Target, segregation/condensation protein A from Eubacteriales: MDYFKINKYSSIEENILYISKNIIELLKGSEKEFGKIVELYEKKFFTEMSVNIETSIYLAILFLFGIGKIDIENKKIKLVVE

Starting antibody Fv, numbered sequentially along each chain: VH: QVQLVQSGAEVKKPGASVKVSCKASGYTFTRALIHWVRQAPGQGLEWMGYIRVYNGKTNYHQNFKDRVTMTRDTSISTAYMELSRLRSDDTAVYYCARTLFTLFGIEYPDPWGQGTTVTVSS VL: DIVMSQSPSSLSASVGDRVTITCKSSQSDRFERVAGRILAWYQQKPGKSPKLLIYWVSNRYSGVPDRFSGSGSGTDFTLTISSLQPEDFATYYCQQGGLRLTFGQGTKLEIK

Modelled complex:
């Protein structure tokens, strides 16, 4: 499966925004490592984890990092205050 | 047209410092990472670190963390890399490269600057 | 950080040949494993900066001829040039990593 072909022209772009919103919800309480985010995402959103969904979570984290909503320090992912 | 234009070649003595600039144009400077990558003569590409232009925060490769400083000046869309306590094996071409984040999640350095040759000799 | 091993280190071939260059990675944690799925290939000619050929394993960058293709999964990735042209003389690098980047050692391709 081509992980990135869909992202450009389809619902994957919408999934990145949707997944980003969900990641922000998971981070409201505390900073977390990536593995914990994936674990909580699966539980809270009733998502069967797959390579595609795991990769999409990663891309959403990079998107959030790129727009300044999160920081990544010492393998911890946290919301940016302010 | 997106461009990264770097400062000119430098010749330095061991123990000195060098500061290379990378001026960006053609995109919103603050929405990017600027990576610094060097290449010694006849050698491969060596990632040194990045600066997150939005807030100035940096992430350095362990091999450089004690000697490198990356900064930026958003008012002139310019990133800087300073390497201190130079040694002869720091002789290399130093490149800046941009990663711009979009809704497509694109994450690869493009474009690259033209490179800045730094020669460290006695 | 991701560790990359690229092979061969150099290669001589004739115009028209099919050429394959490989990259292998190792990752230390889940974040690095997922970051490793984002792999690029670059072409660099003497005196020039690297140019992106392939991004996200298999996607050709704009303007890249279709004789260049990428494939792979997990830890093993390949760049293939299906019919080598004189202008393909260059050094090729793979690159992995999302934020912290790792480059392969490079493959110098010489045209006979």
């Amino acid at each position: 499966m081509d992980y990135f072909k869909i992202n450009k022209y389809s619902s994957i772009e919408e999934n990145i925004l949707y997944i980003s919103k969900n990641i922000i919800e998971l981070l409201k309480g505390s900073e977390k490592e990536f593995g914990k985010i994936v674990e909580l995402y699966e539980k809270k959103f009733f998502t069967e984890m797959s390579v595609n969904i795991e990769t999409s979570i990663y891309l959403a984290i990079l998107f959030l990092f790129g727009i300044g909503k999160i920081d990544i320090e010492n393998k911890k992912i946290k919301l940016v205050v302010e | 047209q997106v461009q990264l234009v770097q400062s000119g070649a430098e010749v330095k003595k061991p123990g000195a410092s060098v500061k290379v600039s990378c001026k960006a144009s053609g995109y919103t400077f603050t929405r990017a990472l600027i990576h610094w990558v060097r290449q010694a003569p006849g050698q491969g590409l060596e990632w040194m670190g990045y600066i997150r232009v939005y807030n100035g925060k940096t992430n350095y490769h362990q091999n450089f963390k004690d000697r490198v400083t990356m900064t930026r000046d958003t008012s002139i869309s310019t990133a800087y890399m300073e390497l201190s306590r130079l040694r002869s094996d720091d002789t290399a071409v130093y490149y800046c490269a941009r990663t711009l984040f979009t809704l497509f999640g694109i994450e690869y350095p493009d474009p690259w600057g033209q490179g800045t040759t730094v020669t460290v000799s006695s | 950080d991701i560790v990359m091993s690229q092979s061969p280190s150099s290669l001589s071939a004739s115009v028209g040949d099919r050429v394959t260059i490989t990259c292998k990675s190792s990752q230390s944690d889940r974040f690095e494993r997922v970051a490793g799925r984002i792999l690029a290939w670059y072409q660099q000619k003497p005196g020039k900066s690297p140019k992106l050929l392939i991004y996200w394993v298999s996607n050709r960058y704009s303007g890249v001829p279709d004789r260049f293709s990428g494939s792979g999964s997990g830890t093993d990735f390949t760049l293939t040039i299906s019919s080598l042209q004189p202008e393909d003389f260059a050094t090729y690098y793979c690159q992995q990593g999302g934020l912290r980047l790792t480059f392969g050692q490079g493959t110098k391709l010489e045209i006979k």

All structures and outcomes here are computed predictions, and none has been confirmed by experiment.

Q: Heavy-chain Phe104, in CDR-H3, rests against target Glu13. What does F104R do?

A: It is predicted to be tolerated, and the starting design remains the current lead. The arginine only grazes target Ile12, Glu13 and Leu59, which suggests the original ring contributes little.

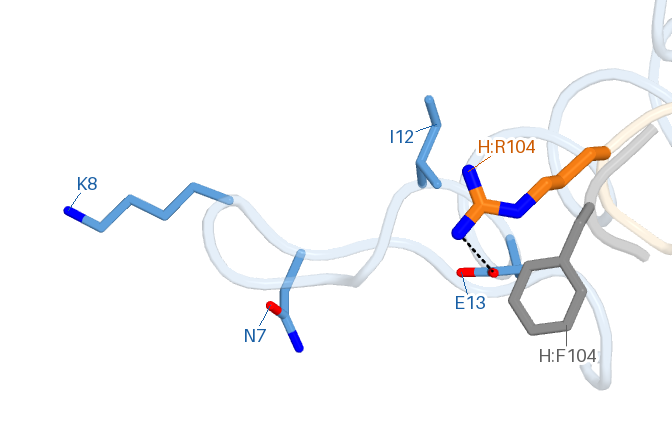
Heavy-chain F104R, with the old side chain in gray, the new one in orange and target residues, including Ile12 and Glu13, in blue. Each close-up shows one of several predicted models, with close polar atoms joined by dashes; a bond that most other predictions lack is treated as absent in the text.

Q: Light-chain Leu99, in CDR-L3, sits against target Leu62 and Phe65. How does L99K fare?

A: It is predicted to be severely damaging and is dropped. No reliable pose emerges, but burying a charge against two hydrophobic residues is a likely cause.

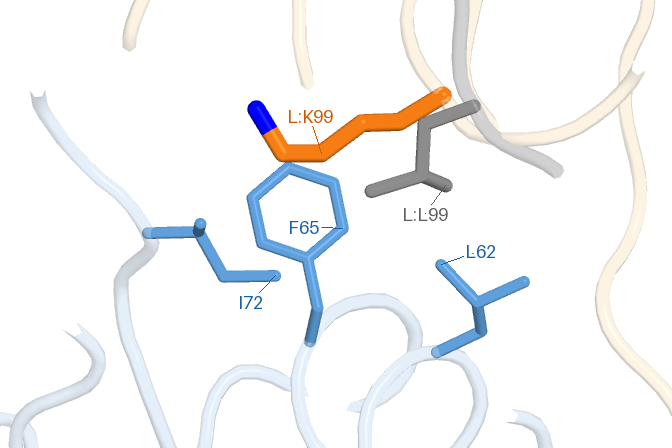
Light-chain L99K beside target Leu62, Phe65 and Ile72.

Q: Heavy-chain Tyr54 (CDR-H2) touches target Gly68, while heavy-chain Leu103 (CDR-H3) meets target Glu13, Leu17 and Phe63. What comes of Y54H/L103I?

A: The pair is computed to be neutral and is not kept. His54 only brushes Gly68, and Ile103 holds Leu17 and Phe63 but loses Glu13. The reduced contacts seem to matter little.

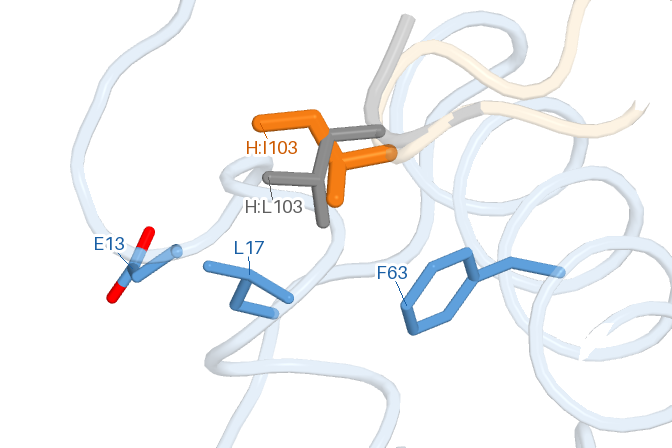
Heavy-chain L103I with target Glu13, Leu17 and Phe63.

Q: What about heavy-chain R31K/F101V with light-chain L99F? Arg31 (CDR-H1) skims target Ile67, Phe101 (CDR-H3) covers target Leu62, Phe65 and Gly66, and Leu99 shares Leu62 and Phe65.

A: The combination is expected to reduce affinity sharply and is discarded. With no dependable pose, the cause is uncertain: valine may leave a gap, or the larger Phe99 may crowd the patch.

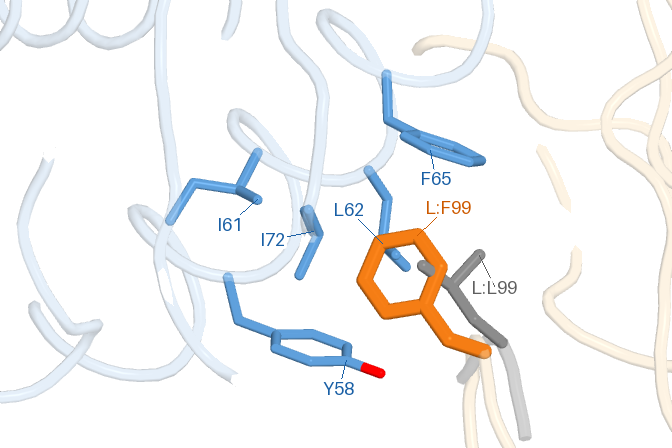
Light-chain L99F near target Tyr58, Leu62 and Phe65.

Q: Heavy-chain Glu107, in CDR-H3, lies against target Leu62. What is the effect of E107Y?

A: This substitution is predicted to strengthen binding, and the variant becomes the current lead. Tyr107 reaches target Leu59 as well as Leu62, and a ring probably suits these leucines better than a carboxylate does. Elsewhere, light-chain Glu32 gains a salt bridge to target Lys75, while heavy-chain Phe101 leaves target Phe65.

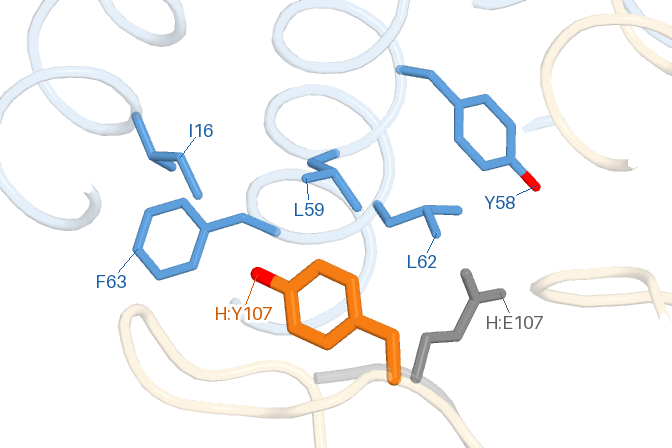
Heavy-chain E107Y among target Leu59, Leu62 and Phe63.

Q: With heavy-chain Tyr107 spanning target Leu59 and Leu62, how does Y107L compare?

A: It is computed to be unfavorable, so tyrosine stays. Leucine reaches only Leu62, suggesting that this position needs size as well as hydrophobicity.

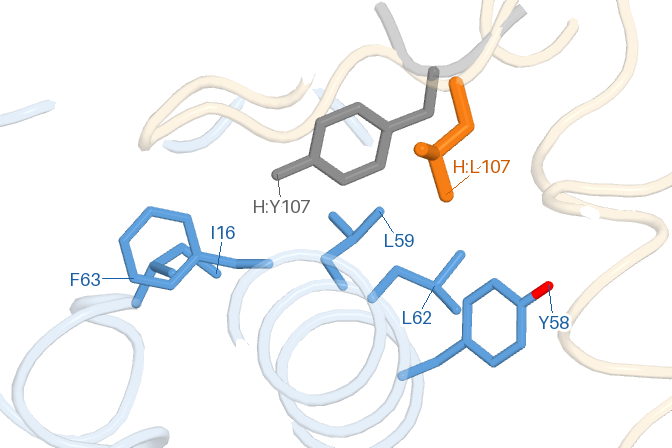
Heavy-chain Y107L among target Leu59, Leu62 and Phe63.

Q: What follows from heavy-chain Y50L/Y54V/L103E? In the current lead, Tyr50 (CDR-H2) touches target Phe65, Tyr54 has no stable partner, and Leu103 meets target Glu13, Ile16, Leu17 and Phe63.

A: The trio is predicted to be advantageous and is carried forward. Leu50 keeps Phe65, Val54 finds target Ile67, and Glu103 retains only Leu17, while heavy-chain Phe101 picks up Phe63. The new packing may outweigh the losses, but no single substitution can take the credit.

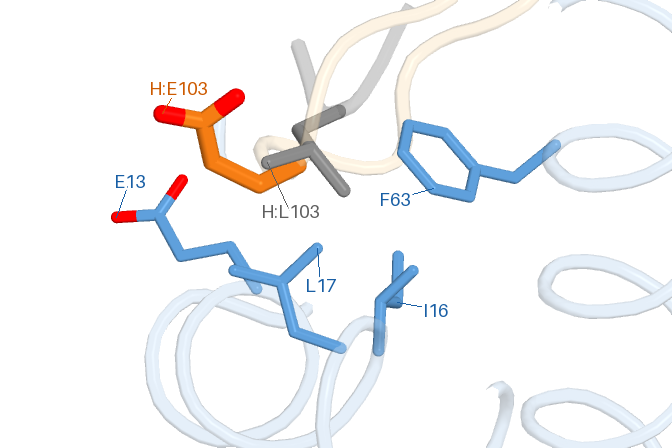
Heavy-chain L103E with target Glu13, Ile16, Leu17 and Phe63.

Q: Heavy-chain Tyr107 now contacts target Leu59, Leu62 and Phe63. Light-chain Arg37 (CDR-L1) touches target Val51, with a salt bridge to Glu54 and a hydrogen bond to Thr55. What if heavy-chain Y107G joins light-chain R37F?

A: Binding is predicted to weaken, and neither is kept. The pose shifts, Gly107 leaves the hydrophobic patch, and Phe37 lies against target Thr55, Tyr58 and Leu59 without arginine's polar bonds. Losing the tyrosine ring plausibly contributes.

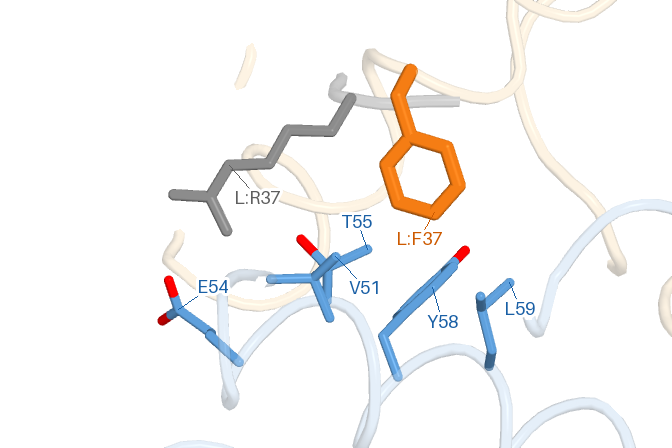
Light-chain R37F near target Glu54, Thr55, Tyr58 and Leu59.

Q: Light-chain Tyr55, in the framework, just brushes target Ile6. How does Y55W do?

A: It is predicted to be tolerated, leaving the current lead in place. Tryptophan makes no lasting target contact, so this position probably lies at the edge of the interface.

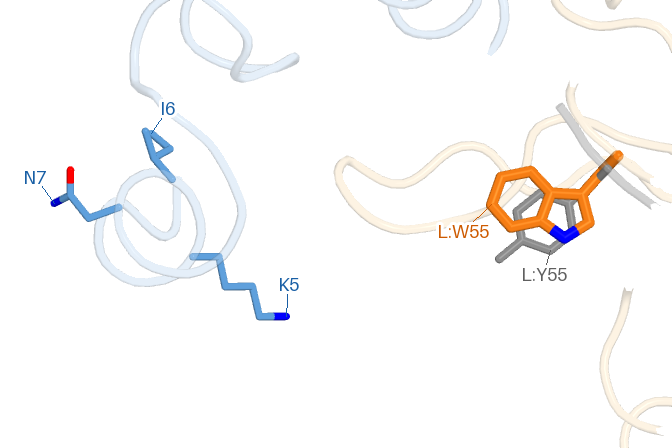
Light-chain Y55W near target Lys5, Ile6 and Asn7.

Q: Heavy-chain Lys57 (CDR-H2) forms a salt bridge with target Asp71, and light-chain Arg37 engages target Val51, Glu54 and Thr55. What do heavy-chain K57R and light-chain R37Y do together?

A: They are computed to be unfavorable and are set aside. Arg57 preserves its salt bridge, whereas Tyr37 merely grazes Thr55. An aromatic ring may fit poorly at position 37, though this trial does not isolate it.

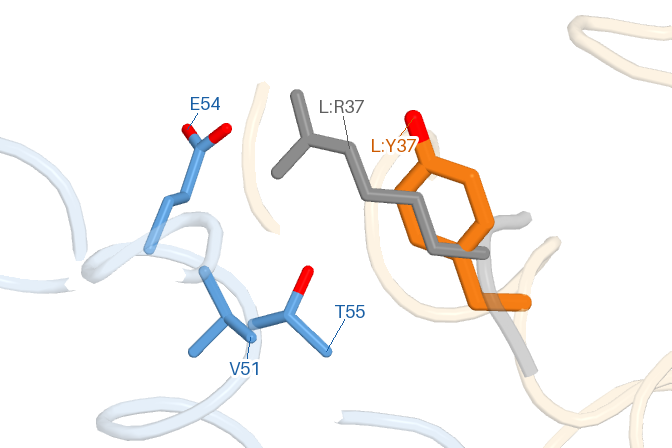
Light-chain R37Y with target Val51, Glu54 and Thr55.

Q: Heavy-chain Arg52, in CDR-H2, leans on target Phe65, hydrogen bonds to the backbone of Phe65 and Ile70, and pairs with Asp71. What happens with R52W?

A: It is predicted to weaken binding greatly, so arginine stays. Tryptophan touches target Phe65 and Gly66 but makes none of the polar bonds. The pose shifts, and heavy-chain Leu33, Leu50 and Val54 lose their packing, implying that arginine anchors this region.

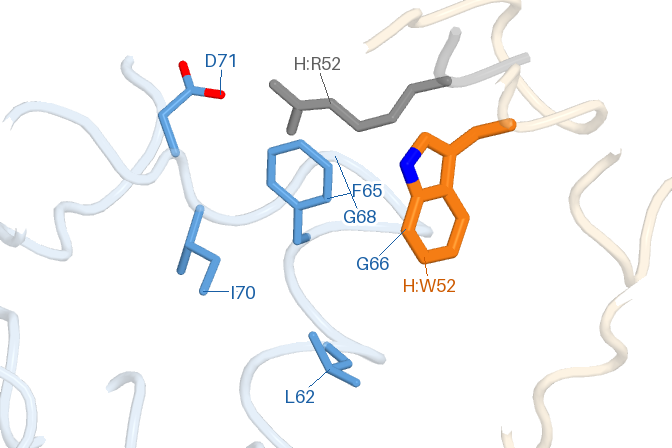
Heavy-chain R52W with target Phe65, Gly66, Ile70 and Asp71.

Q: Heavy-chain Asn55 (CDR-H2) skims target Gly68, and light-chain Ile38 (CDR-L1) rests on target Tyr58. How does heavy-chain N55D with light-chain I38L fare?

A: The pair is expected to enhance affinity, and both enter the current lead. Leu38 adds target Leu59. Asp55 has no stable target partner, but heavy-chain Arg52 gains packing against target Gly66 and Gly68. Either gain could explain the result, despite some losses elsewhere in CDR-H2.

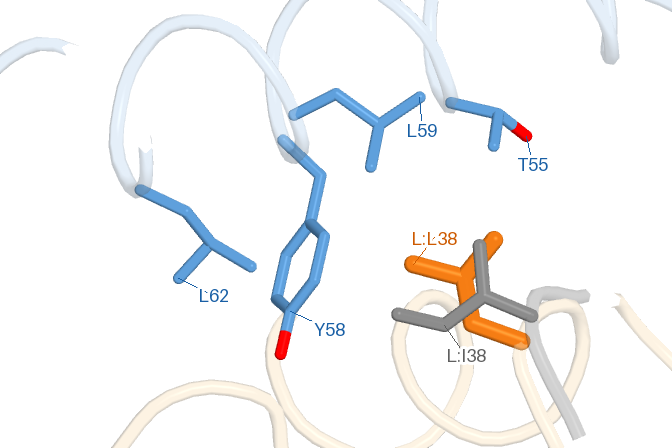
Light-chain I38L beside target Tyr58, Leu59 and Leu62.

Q: What about heavy-chain F101R/Y107I? Phe101 covers target Leu62, Phe63 and Gly66, and Tyr107 covers target Leu59, Leu62 and Phe63.

A: The change is predicted to be damaging and is not adopted. Arg101 finds no steady partner, and Ile107 keeps the leucines but misses Phe63. The likely cost is the loss of aromatic cover over a hydrophobic surface.

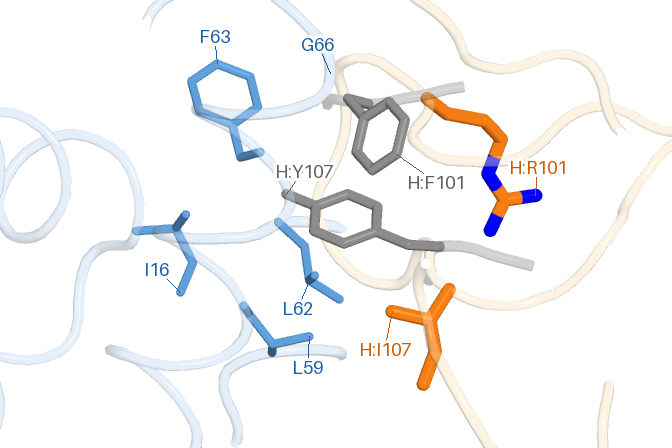
Heavy-chain F101R/Y107I with target Leu59, Leu62, Phe63 and Gly66.

Q: How does heavy-chain E103D/Y107F with light-chain R30E compare? Glu103 touches target Leu17, and Tyr107 meets target Leu59, Leu62 and Phe63. Arg30 (CDR-L1) lies on target Phe34 and Val38 and pairs with Glu54.

A: Affinity is expected to fall, so the current lead stands. Asp103 loses Leu17, Phe107 loses Phe63, and Glu30 keeps Phe34 but puts a negative charge beside Glu54. Repulsion and thinner packing may both contribute, even though light-chain Arg33 takes over the salt bridge.

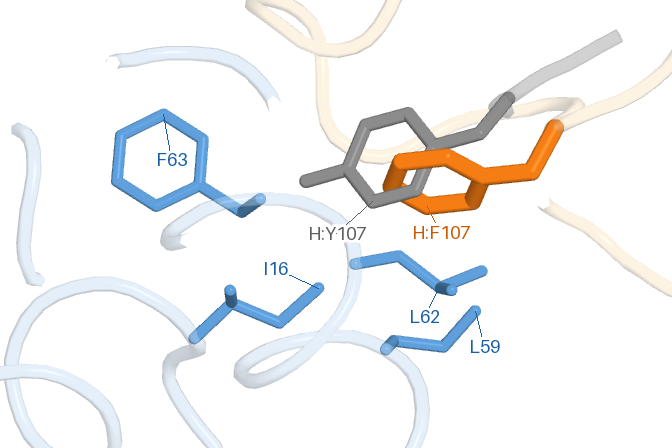
Heavy-chain Y107F among target Ile16, Leu59, Leu62 and Phe63.

Q: What does heavy-chain I34F with light-chain A35S/R37K do? Ile34 (CDR-H1) has no regular target contact, Ala35 (CDR-L1) touches target Tyr58, and Arg37 engages target Tyr3, Val51, Glu54 and Thr55.

A: The set is computed to be about neutral and is not carried forward. Heavy-chain Phe34 stays off the target, Ser35 keeps Tyr58, and Lys37 only grazes target Asn52 and Thr55. The contacts do not explain why losing arginine's polar bonds costs so little here.

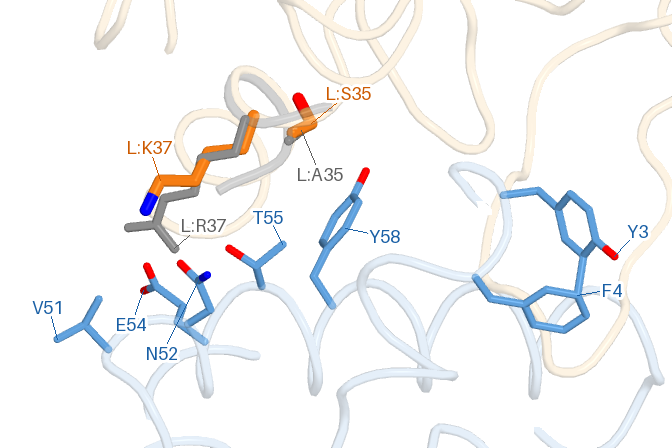
Light-chain A35S/R37K near target Asn52, Glu54, Thr55 and Tyr58.

Q: Heavy-chain Arg52 bonds to target Phe65, Ile70 and Asp71 and lies over Gly66 and Gly68, while light-chain Leu38 meets target Tyr58 and Leu59. What comes of heavy-chain R52K with light-chain L38Q?

A: The pair is computed to be unfavorable and is dropped. Lys52 keeps the polar bonds but loses both glycines, and Gln38 hydrogen bonds to Tyr58 but gives up Leu59. Reduced packing at either site may be responsible, as may heavy-chain Asp55 now sitting close to Asp71.

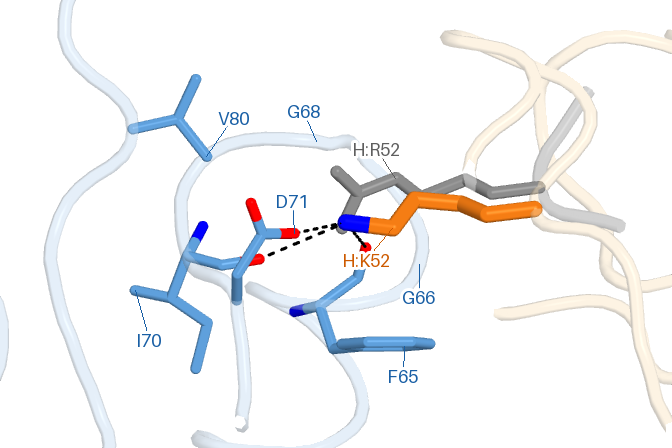
Heavy-chain R52K with target Phe65, Gly66, Gly68, Ile70 and Asp71.

The best design of the series carries heavy-chain Y50L/Y54V/N55D/L103E/E107Y and light-chain I38L. It is predicted to bind far more strongly than the start, through a confidently modelled interface.

Its sequence: VH: QVQLVQSGAEVKKPGASVKVSCKASGYTFTRALIHWVRQAPGQGLEWMGLIRVVDGKTNYHQNFKDRVTMTRDTSISTAYMELSRLRSDDTAVYYCARTLFTEFGIYYPDPWGQGTTVTVSS VL: DIVMSQSPSSLSASVGDRVTITCKSSQSDRFERVAGRLLAWYQQKPGKSPKLLIYWVSNRYSGVPDRFSGSGSGTDFTLTISSLQPEDFATYYCQQGGLRLTFGQGTKLEIK

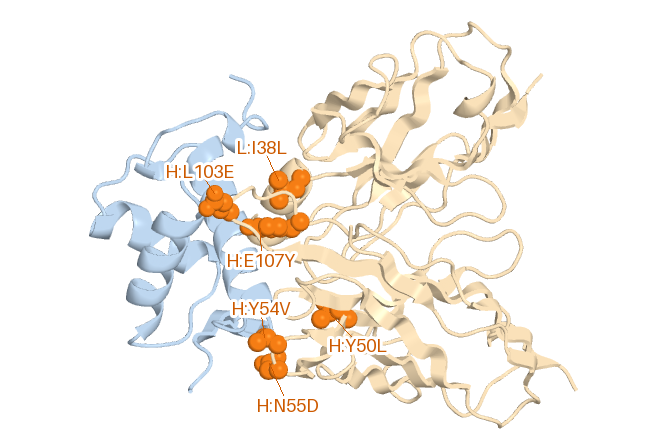
The whole final complex, with the target in pale blue, the binder in pale orange and side chains that differ from the start as orange spheres.

The predictions favor a binder that covers the target's hydrophobic helix from Tyr58 to Gly66. That means aromatic rings at heavy-chain 101 and 107, with the clearest evidence for Tyr107, and leucines at light-chain 38 and 99. Around this patch they favor positive charge: heavy-chain Arg52 for target Asp71 and the nearby backbone, and light-chain Arg30 and Arg37 facing target Glu54, although lysine at 37 is tolerated in combination. Heavy-chain 104 and light-chain 55 appear more forgiving.

The clearest things to avoid are lysine at light-chain 99, tryptophan at heavy-chain 52 and a smaller side chain at heavy-chain 107. Combined substitutions also argue, less firmly, against an acid at light-chain 30 or an aromatic ring at light-chain 37.